Mutating a nanobody against a Campylobacterales HPt domain

The target was an HPt domain-containing protein from Campylobacterales, possibly one domain of the full protein: MITTEAKIQTFEEVFTKLKGMLHLSDEVMIRLNNKFFESVSLTLTQLNEAVATTDYETIEMLAHSIKGSAGSLCYAEISDITETLEKHAHAKEDYAYQERYDELLEEFKRVQECYSLWKEKKGF

The starting binder was a nanobody (VHH): EVQLVESGGGLVQAGGSLRLSCAASGFTDEPEDVYWYRQAPGKEREWVAAIENDDDTEYADSVKGRFTISRDNSKNTVYLQMNSLKPEDTAVYYCNVIEFDEHQVFRVYWGQGTQVTVSS

Structure prediction before any mutation:
Amino acid sequence: MITTEAKIQTFEEVFTKLKGMLHLSDEVMIRLNNKFFESVSLTLTQLNEAVATTDYETIEMLAHSIKGSAGSLCYAEISDITETLEKHAHAKEDYAYQERYDELLEEFKRVQECYSLWKEKKGF
Amino acid sequence: EVQLVESGGGLVQAGGSLRLSCAASGFTDEPEDVYWYRQAPGKEREWVAAIENDDDTEYADSVKGRFTISRDNSKNTVYLQMNSLKPEDTAVYYCNVIEFDEHQVFRVYWGQGTQVTVSS
């Protein structure tokens, strides 16, 4: 079981490392994360539909987009899951797309929760 | 080929004014979010001002009321009007652009900086 403090700690480590590497302020880092969560939330709705209809080209395209933005913010698990979806869809393989999508959605919500808790702790 | 070029820095006496420019070129799309940062000798780079796509602006507390960020999209240029300058404003000022591509990957671009020196 992952505690609230562990969720905050994990997020802070990723956030602080990236912030230092890019020389960005907290305010800019928060704007980047807000754009990410807003954009990916919309893309996940579209991806869910593509998975339901096994639209390989759309799955590949949308997974690629999420992979890129998650990678830019160092959300490694999101990037890994979307890379798997992208590769199987590219090859038009029979694969458990719905199960992998459900894992993706769960991880996205977890990271979003960690971000929200971290913001509360820091007074943002 | 992306380039950000700052200009307009110089030596000014306390209480004076300067206008900095950040000219952007080589971007696929016009930059939506543009930031000014500064770095004083021996200190970490700090954020100064931001302008977003809707021309929403934001400022660090230390410069609120004295600095104004604006842009002229016809020239692909962002400005920082600095009034009531203090010796504490002495720094290299950097323009920063964060660009998202069509695949949601963001890239961070920095200019080379322009020196602002405020004498007492």

Residues are numbered sequentially along each chain, not by an antibody scheme. All structures and binding outcomes here were computational predictions, and none was measured in an experiment.

The site was mostly helical. One stretch of the target offered the hydrophobic residues L22, L24, V28 and L32, with the positively charged R31 and K35 alongside and H23 to S25 in a loop. A second stretch presented H64, L73 and the small residues S65, G68, S69 and S72. The nanobody's third complementarity-determining region (CDR3) spanned both stretches, acidic residues in CDR1 and CDR2 met the positive charges, and framework residues lay against the target's loop.

Design 1. The mutation H103D put aspartate in place of a CDR3 histidine that rested against the target's H64. It was predicted to be neutral, and the starting design was retained. The aspartate only grazed target residues H64, S65 and S69, suggesting that the histidine's packing had contributed little.

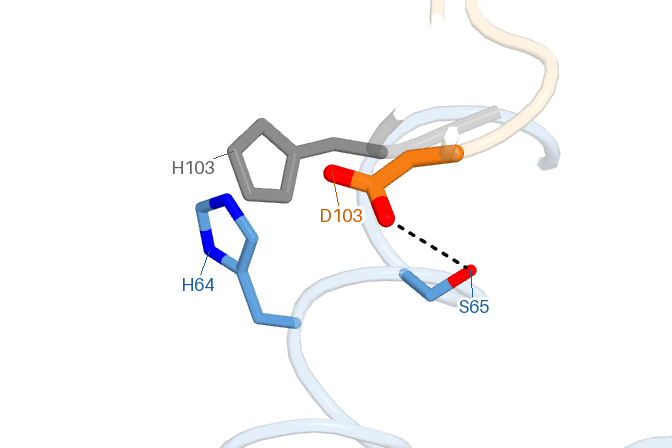
H103D beside target residues H64 and S65, with the old side chain in gray, the new one in orange and the target's residues in blue. Each close-up shows one of several predicted models, with close polar atoms joined by dashes; the description keeps to bonds found in a majority of the models.

Design 2. Binder residue I98, in CDR3, lay against the target's L32. I98F was predicted to be strongly deleterious. The complex could not be modelled with confidence, so no new contacts could be assigned. Both side chains are hydrophobic, but a rigid aromatic ring may have fitted poorly in the space occupied by isoleucine.

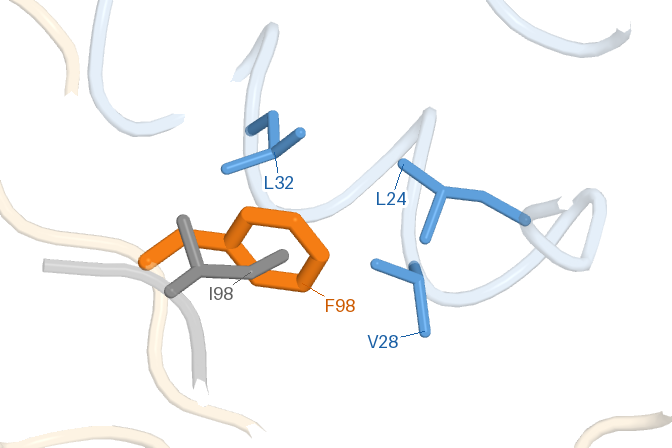
I98F with target residues L24, V28 and L32.

Design 3. N96F replaced a CDR3 asparagine that made only slight contact with the target's L24. The predicted effect was deleterious, and the nanobody's placement became uncertain. Although phenylalanine can pack well against leucine, there may have been too little room for it at the base of the loop.

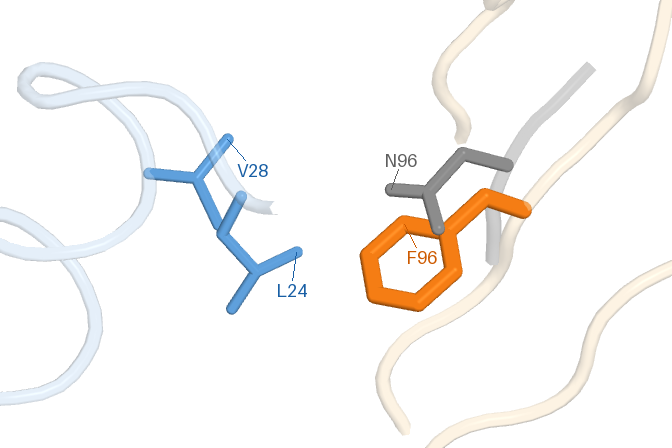
N96F near the target's L24 and V28.

Design 4. A50Y and V108E were made together. The binder's A50, in CDR2, scarcely reached target R31, whereas V108, in CDR3, packed against target L22 and L24. The pair was predicted to be deleterious and gave no reliable binding geometry. Placing a charge against leucines was a plausible cost, but the added bulk at position 50 could also have contributed.

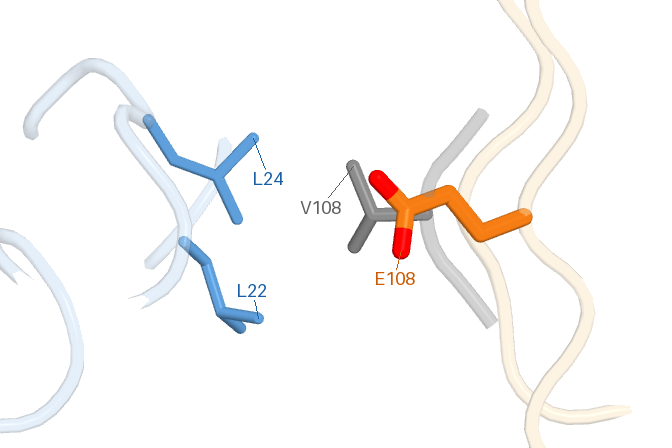
V108E with the target's L22 and L24.

Design 5. A50E added an acid where the binder had brushed target R31, while I98L reshaped the side chain lying on target L32. This combination was predicted to be deleterious. With no dependable model of the complex, there was no evidence of a new salt bridge. Either the glutamate or leucine's different branching might have disturbed the fit.

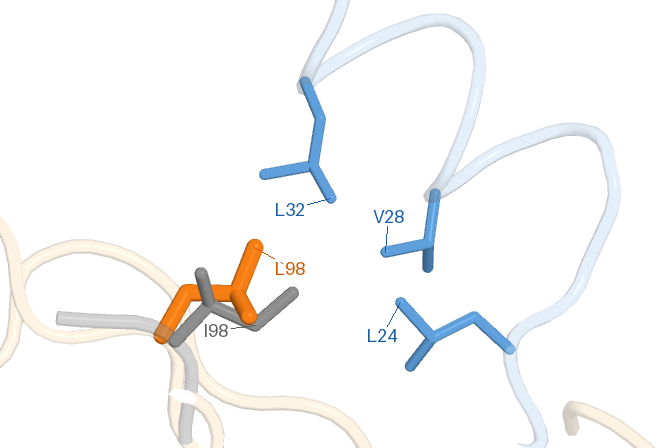
I98L, with the variant superimposed on the earlier design's pose, beside target residues L24, V28 and L32.

Design 6. F100Y added a hydroxyl to a CDR3 ring that contacted the target's L32 and K35. The mutation was predicted to be beneficial, and this became the best design so far. The tyrosine packed against K35, though no longer against L32 in this model. Its polar tip may have suited the charged edge of the hydrophobic patch, but no new contact explained the gain.

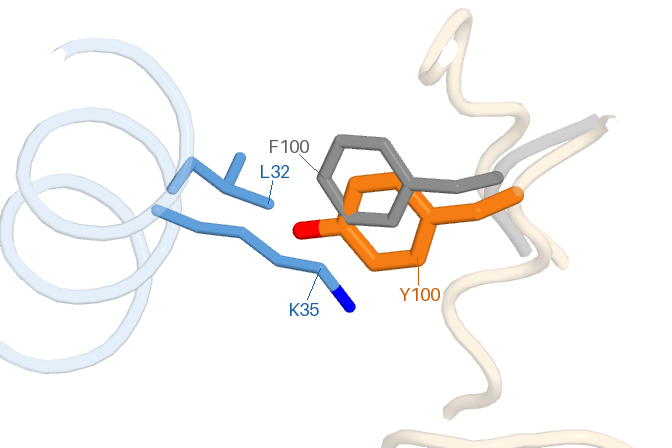
F100Y alongside target residues L32 and K35.

Design 7. Y35W enlarged a CDR1 residue that lay on target V28 and R31, and N96K introduced a charge where the binder lightly touched target L24. Together they were predicted to be strongly deleterious, leaving the binding arrangement unresolved. Tryptophan may have crowded the helix, or lysine may have been poorly solvated beside the leucine.

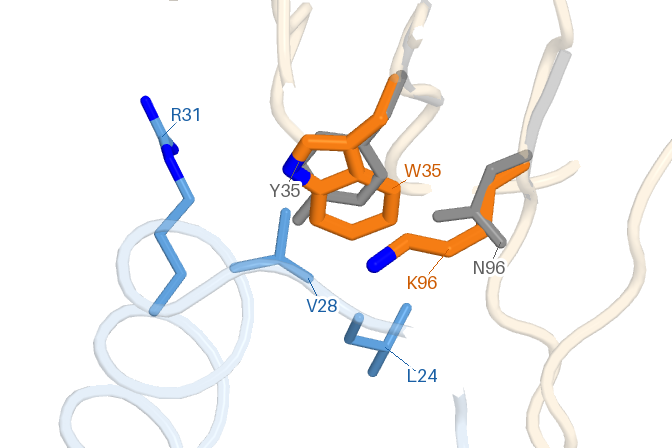
Y35W and N96K, overlaid on the earlier design's pose, with target residues L24, V28 and R31.

Design 8. V105Y and F106V changed neighbouring CDR3 residues. V105 had covered the target's G68, and F106 had sat among its L22, L32, S72 and L73. The pair was predicted to be deleterious. Y105 still met G68, and V106 packed against S72 and formed a backbone hydrogen bond to it, but reached none of the leucines. Elsewhere, binder Q104 gained contacts with target S65 and S69, while binder Y100 and H103 lost their packing against K35 and S65, respectively. Losing the leucine contacts was a likely cost, although neither mutation was tested alone.

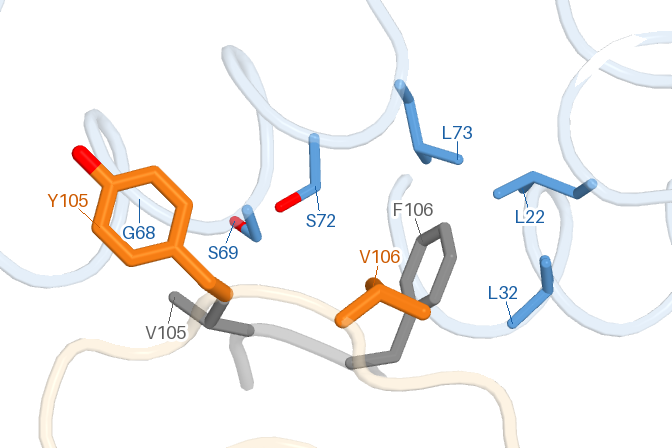
F106V and V105Y among target residues L22, L32, G68, S69, S72 and L73.

Design 9. V105P substituted proline for the valine over target G68. Its predicted effect was neutral, so it was not carried forward. Proline kept the G68 contact, and binder E102 and F106 gained backbone hydrogen bonds to target S65 and S72, respectively. Binder H103, however, stopped packing against target H64 and S65, so gains and losses may have cancelled.

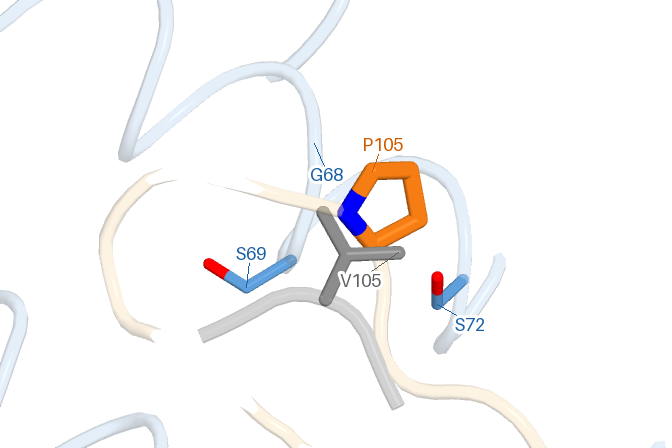
V105P facing the target's G68, S69 and S72.

Design 10. E58D shortened a CDR2 acid that packed against target R31 and formed a salt bridge with it, and V105A trimmed the residue over target G68. Predicted to be beneficial, both mutations joined F100Y in the best design so far. D58 kept the salt bridge without the packing, A105 still touched G68, and binder F106 gained a backbone hydrogen bond to target S72. Alanine may have let the loop settle against the helix, or aspartate may have improved the ion pair's geometry.

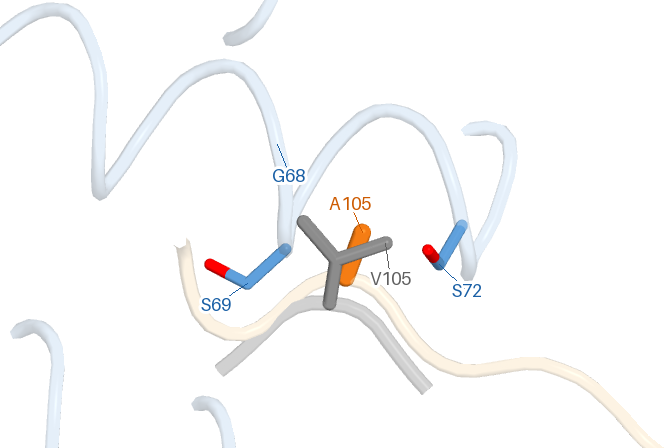
V105A with target residues G68, S69 and S72.

Design 11. F106W enlarged the binder ring seated among target L22, L32, S72 and L73. This was predicted to be strongly deleterious. Tryptophan kept the same partners and the backbone hydrogen bond to S72, so the contacts did not explain the result. The larger ring may have fitted only with strain.

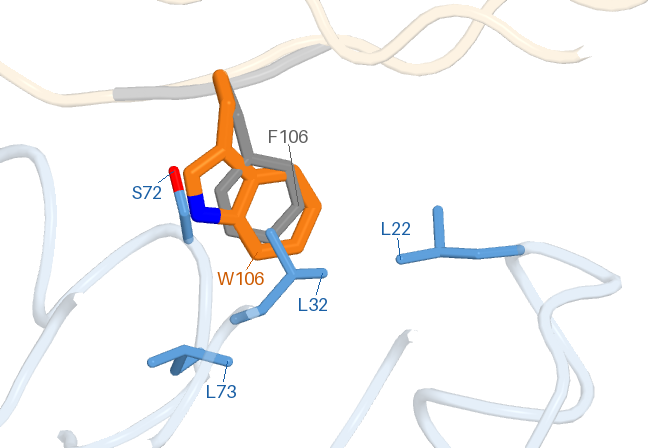
F106W among the target's L22, L32, S72 and L73.

Design 12. In the best design so far, D33 of CDR1 formed a salt bridge with target K35, and Q104 of CDR3 skimmed target S39, S65 and S69. D33G with Q104S was predicted to be neutral, and neither was kept. G33 made no consistent contact, but the binder's E32 took over the bridge to K35, while S104 packed against S65 and hydrogen-bonded to it. These interactions may have compensated for the missing aspartate.

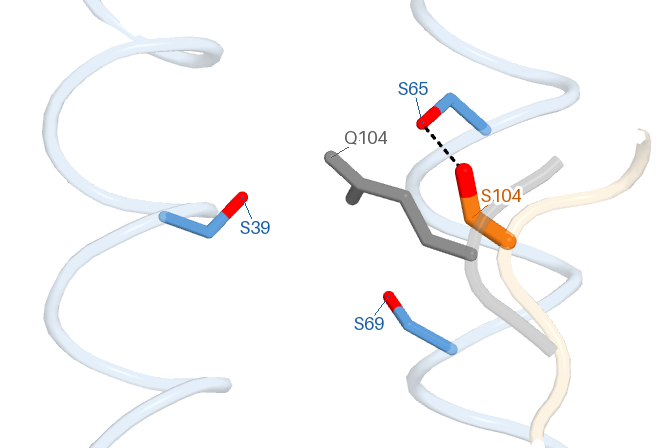
Q104S near target residues S39, S65 and S69.

Design 13. E52W removed a CDR2 acid paired with target R31, and A105Y put a large ring in place of the alanine on target G68. The predicted effect was strongly deleterious, and no trustworthy complex emerged. Loss of the salt bridge, crowding by either aromatic residue, or both could have been responsible.

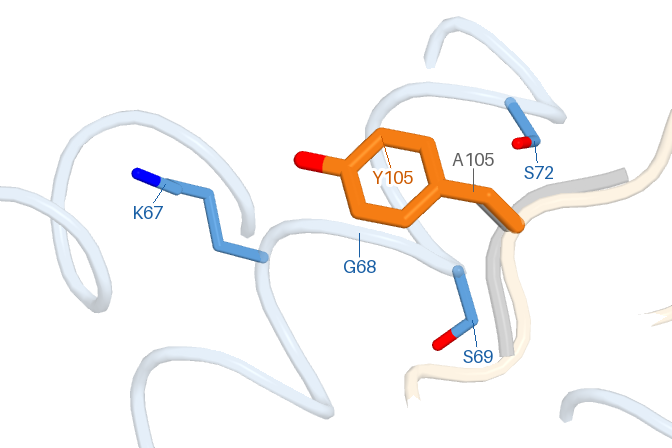
A105Y beside the target's K67, G68, S69 and S72.

Design 14. D33S and D58E altered the binder's salt-bridge partners for target K35 and R31, respectively. The combination was predicted to be deleterious. S33 had no stable contact with the target, binder E32 again paired with K35, and E58 still bridged to R31. Because removing D33 had been tolerated in design 12, the result hinted that position 58 favored the shorter acid, although the mutations were not separated.

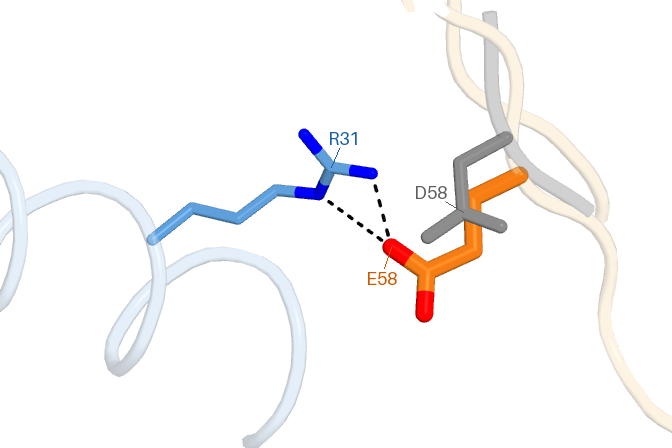
D58E with target residue R31.

Design 15. Q104T changed the glutamine that loosely met target S39, S65 and S69, and A105H enlarged the residue on target G68. These mutations were predicted to be deleterious. T104 only brushed S39 and S69, whereas H105 kept the G68 contact and added a hydrogen bond to target S72. Histidine's bulk or threonine's branching may have cost the loop more than that bond returned.

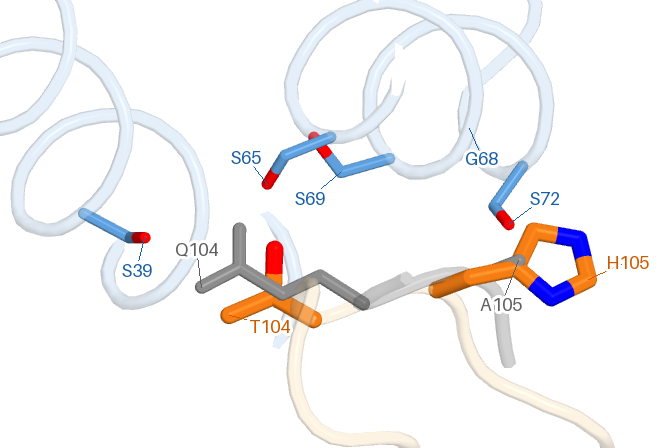
Q104T and A105H with target residues S39, S65, G68, S69 and S72.

Design 16. Y35R replaced the CDR1 tyrosine lying against target V28 and R31. It was predicted to be strongly deleterious, and the nanobody could not be placed reliably. The mutation probably sacrificed aromatic packing on V28 while bringing a positive charge close to that of R31.

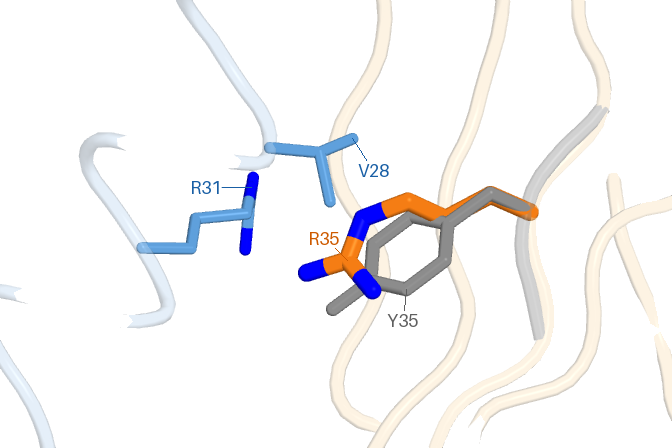
Y35R, superimposed on the earlier design's pose, with the target's V28 and R31.

Design 17. H103D was combined with Q104G. Binder H103 had packed against and hydrogen-bonded to target H64, while Q104 had made only glancing contact with target S39, S65 and S69. The pair was predicted to be beneficial and was kept. D103 preserved both interactions with H64 and added packing and a backbone hydrogen bond to S65. G104 hardly touched S69, and binder Y100 gained contact with target L32. Since H103D alone had been neutral, glycine's flexibility may have helped position the aspartate, although mutations retained since design 1 could also have mattered.

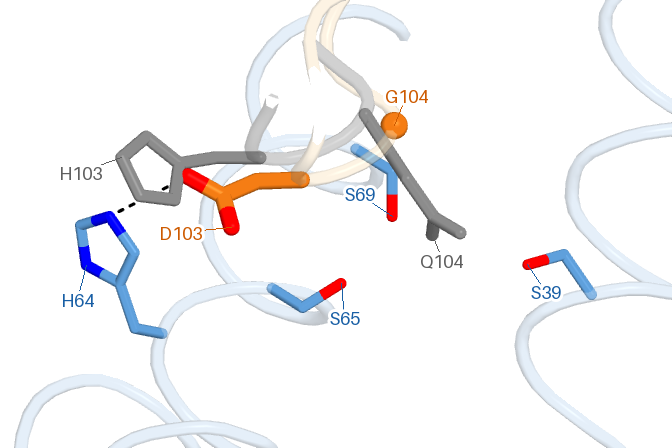
H103D and Q104G beside target residues S39, H64, S65 and S69.

Design 17 was the best overall, carrying E58D, F100Y, H103D, Q104G and V105A. Its interface was modelled with confidence, and together its mutations were predicted to be strongly beneficial relative to the start.

Its sequence was: EVQLVESGGGLVQAGGSLRLSCAASGFTDEPEDVYWYRQAPGKEREWVAAIENDDDTDYADSVKGRFTISRDNSKNTVYLQMNSLKPEDTAVYYCNVIEYDEDGAFRVYWGQGTQVTVSS

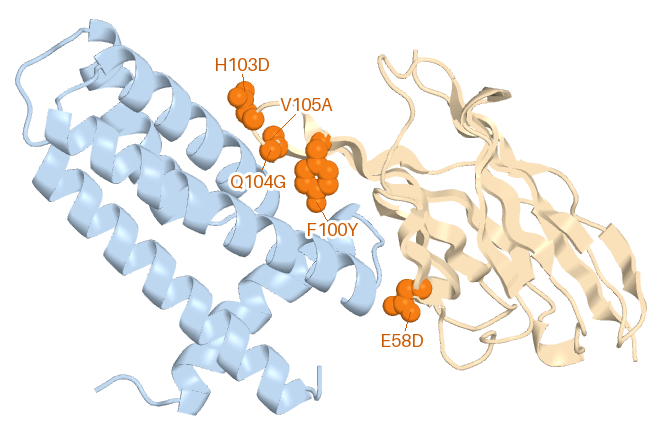
The final complex, with the target in pale blue, the binder in pale orange and side chains that differ from the start as orange spheres.

The predictions favored a binder that covered the target's hydrophobic patch with closely fitted side chains: F106 among L22, L32 and L73, I98 on L24 and L32, V108 on L22 and L24, and Y35 on V28. The binder's framework aromatics Y37, W47 and W110 extended this surface but were never varied. At the charged edge, the favored design paired its acids E52 and D58 with target R31 and its D33 with target K35, although binder E32 appeared able to stand in for D33. Tyrosine was preferred to phenylalanine at binder position 100, beside the same lysine.

Along the target's helix from H64 to S72, the predictions favored the compact CDR3 segment D103, G104 and A105, with hydrogen bonds from D103 and the backbone of F106. They argued against larger rings at binder positions 98 and 106, phenylalanine at 96 and arginine at 35. On the weaker evidence of paired mutations, they also discouraged bulky residues at 50, 52 and 105, tryptophan at 35, a small residue at 106, and charges beside the target's leucines at 96 and 108.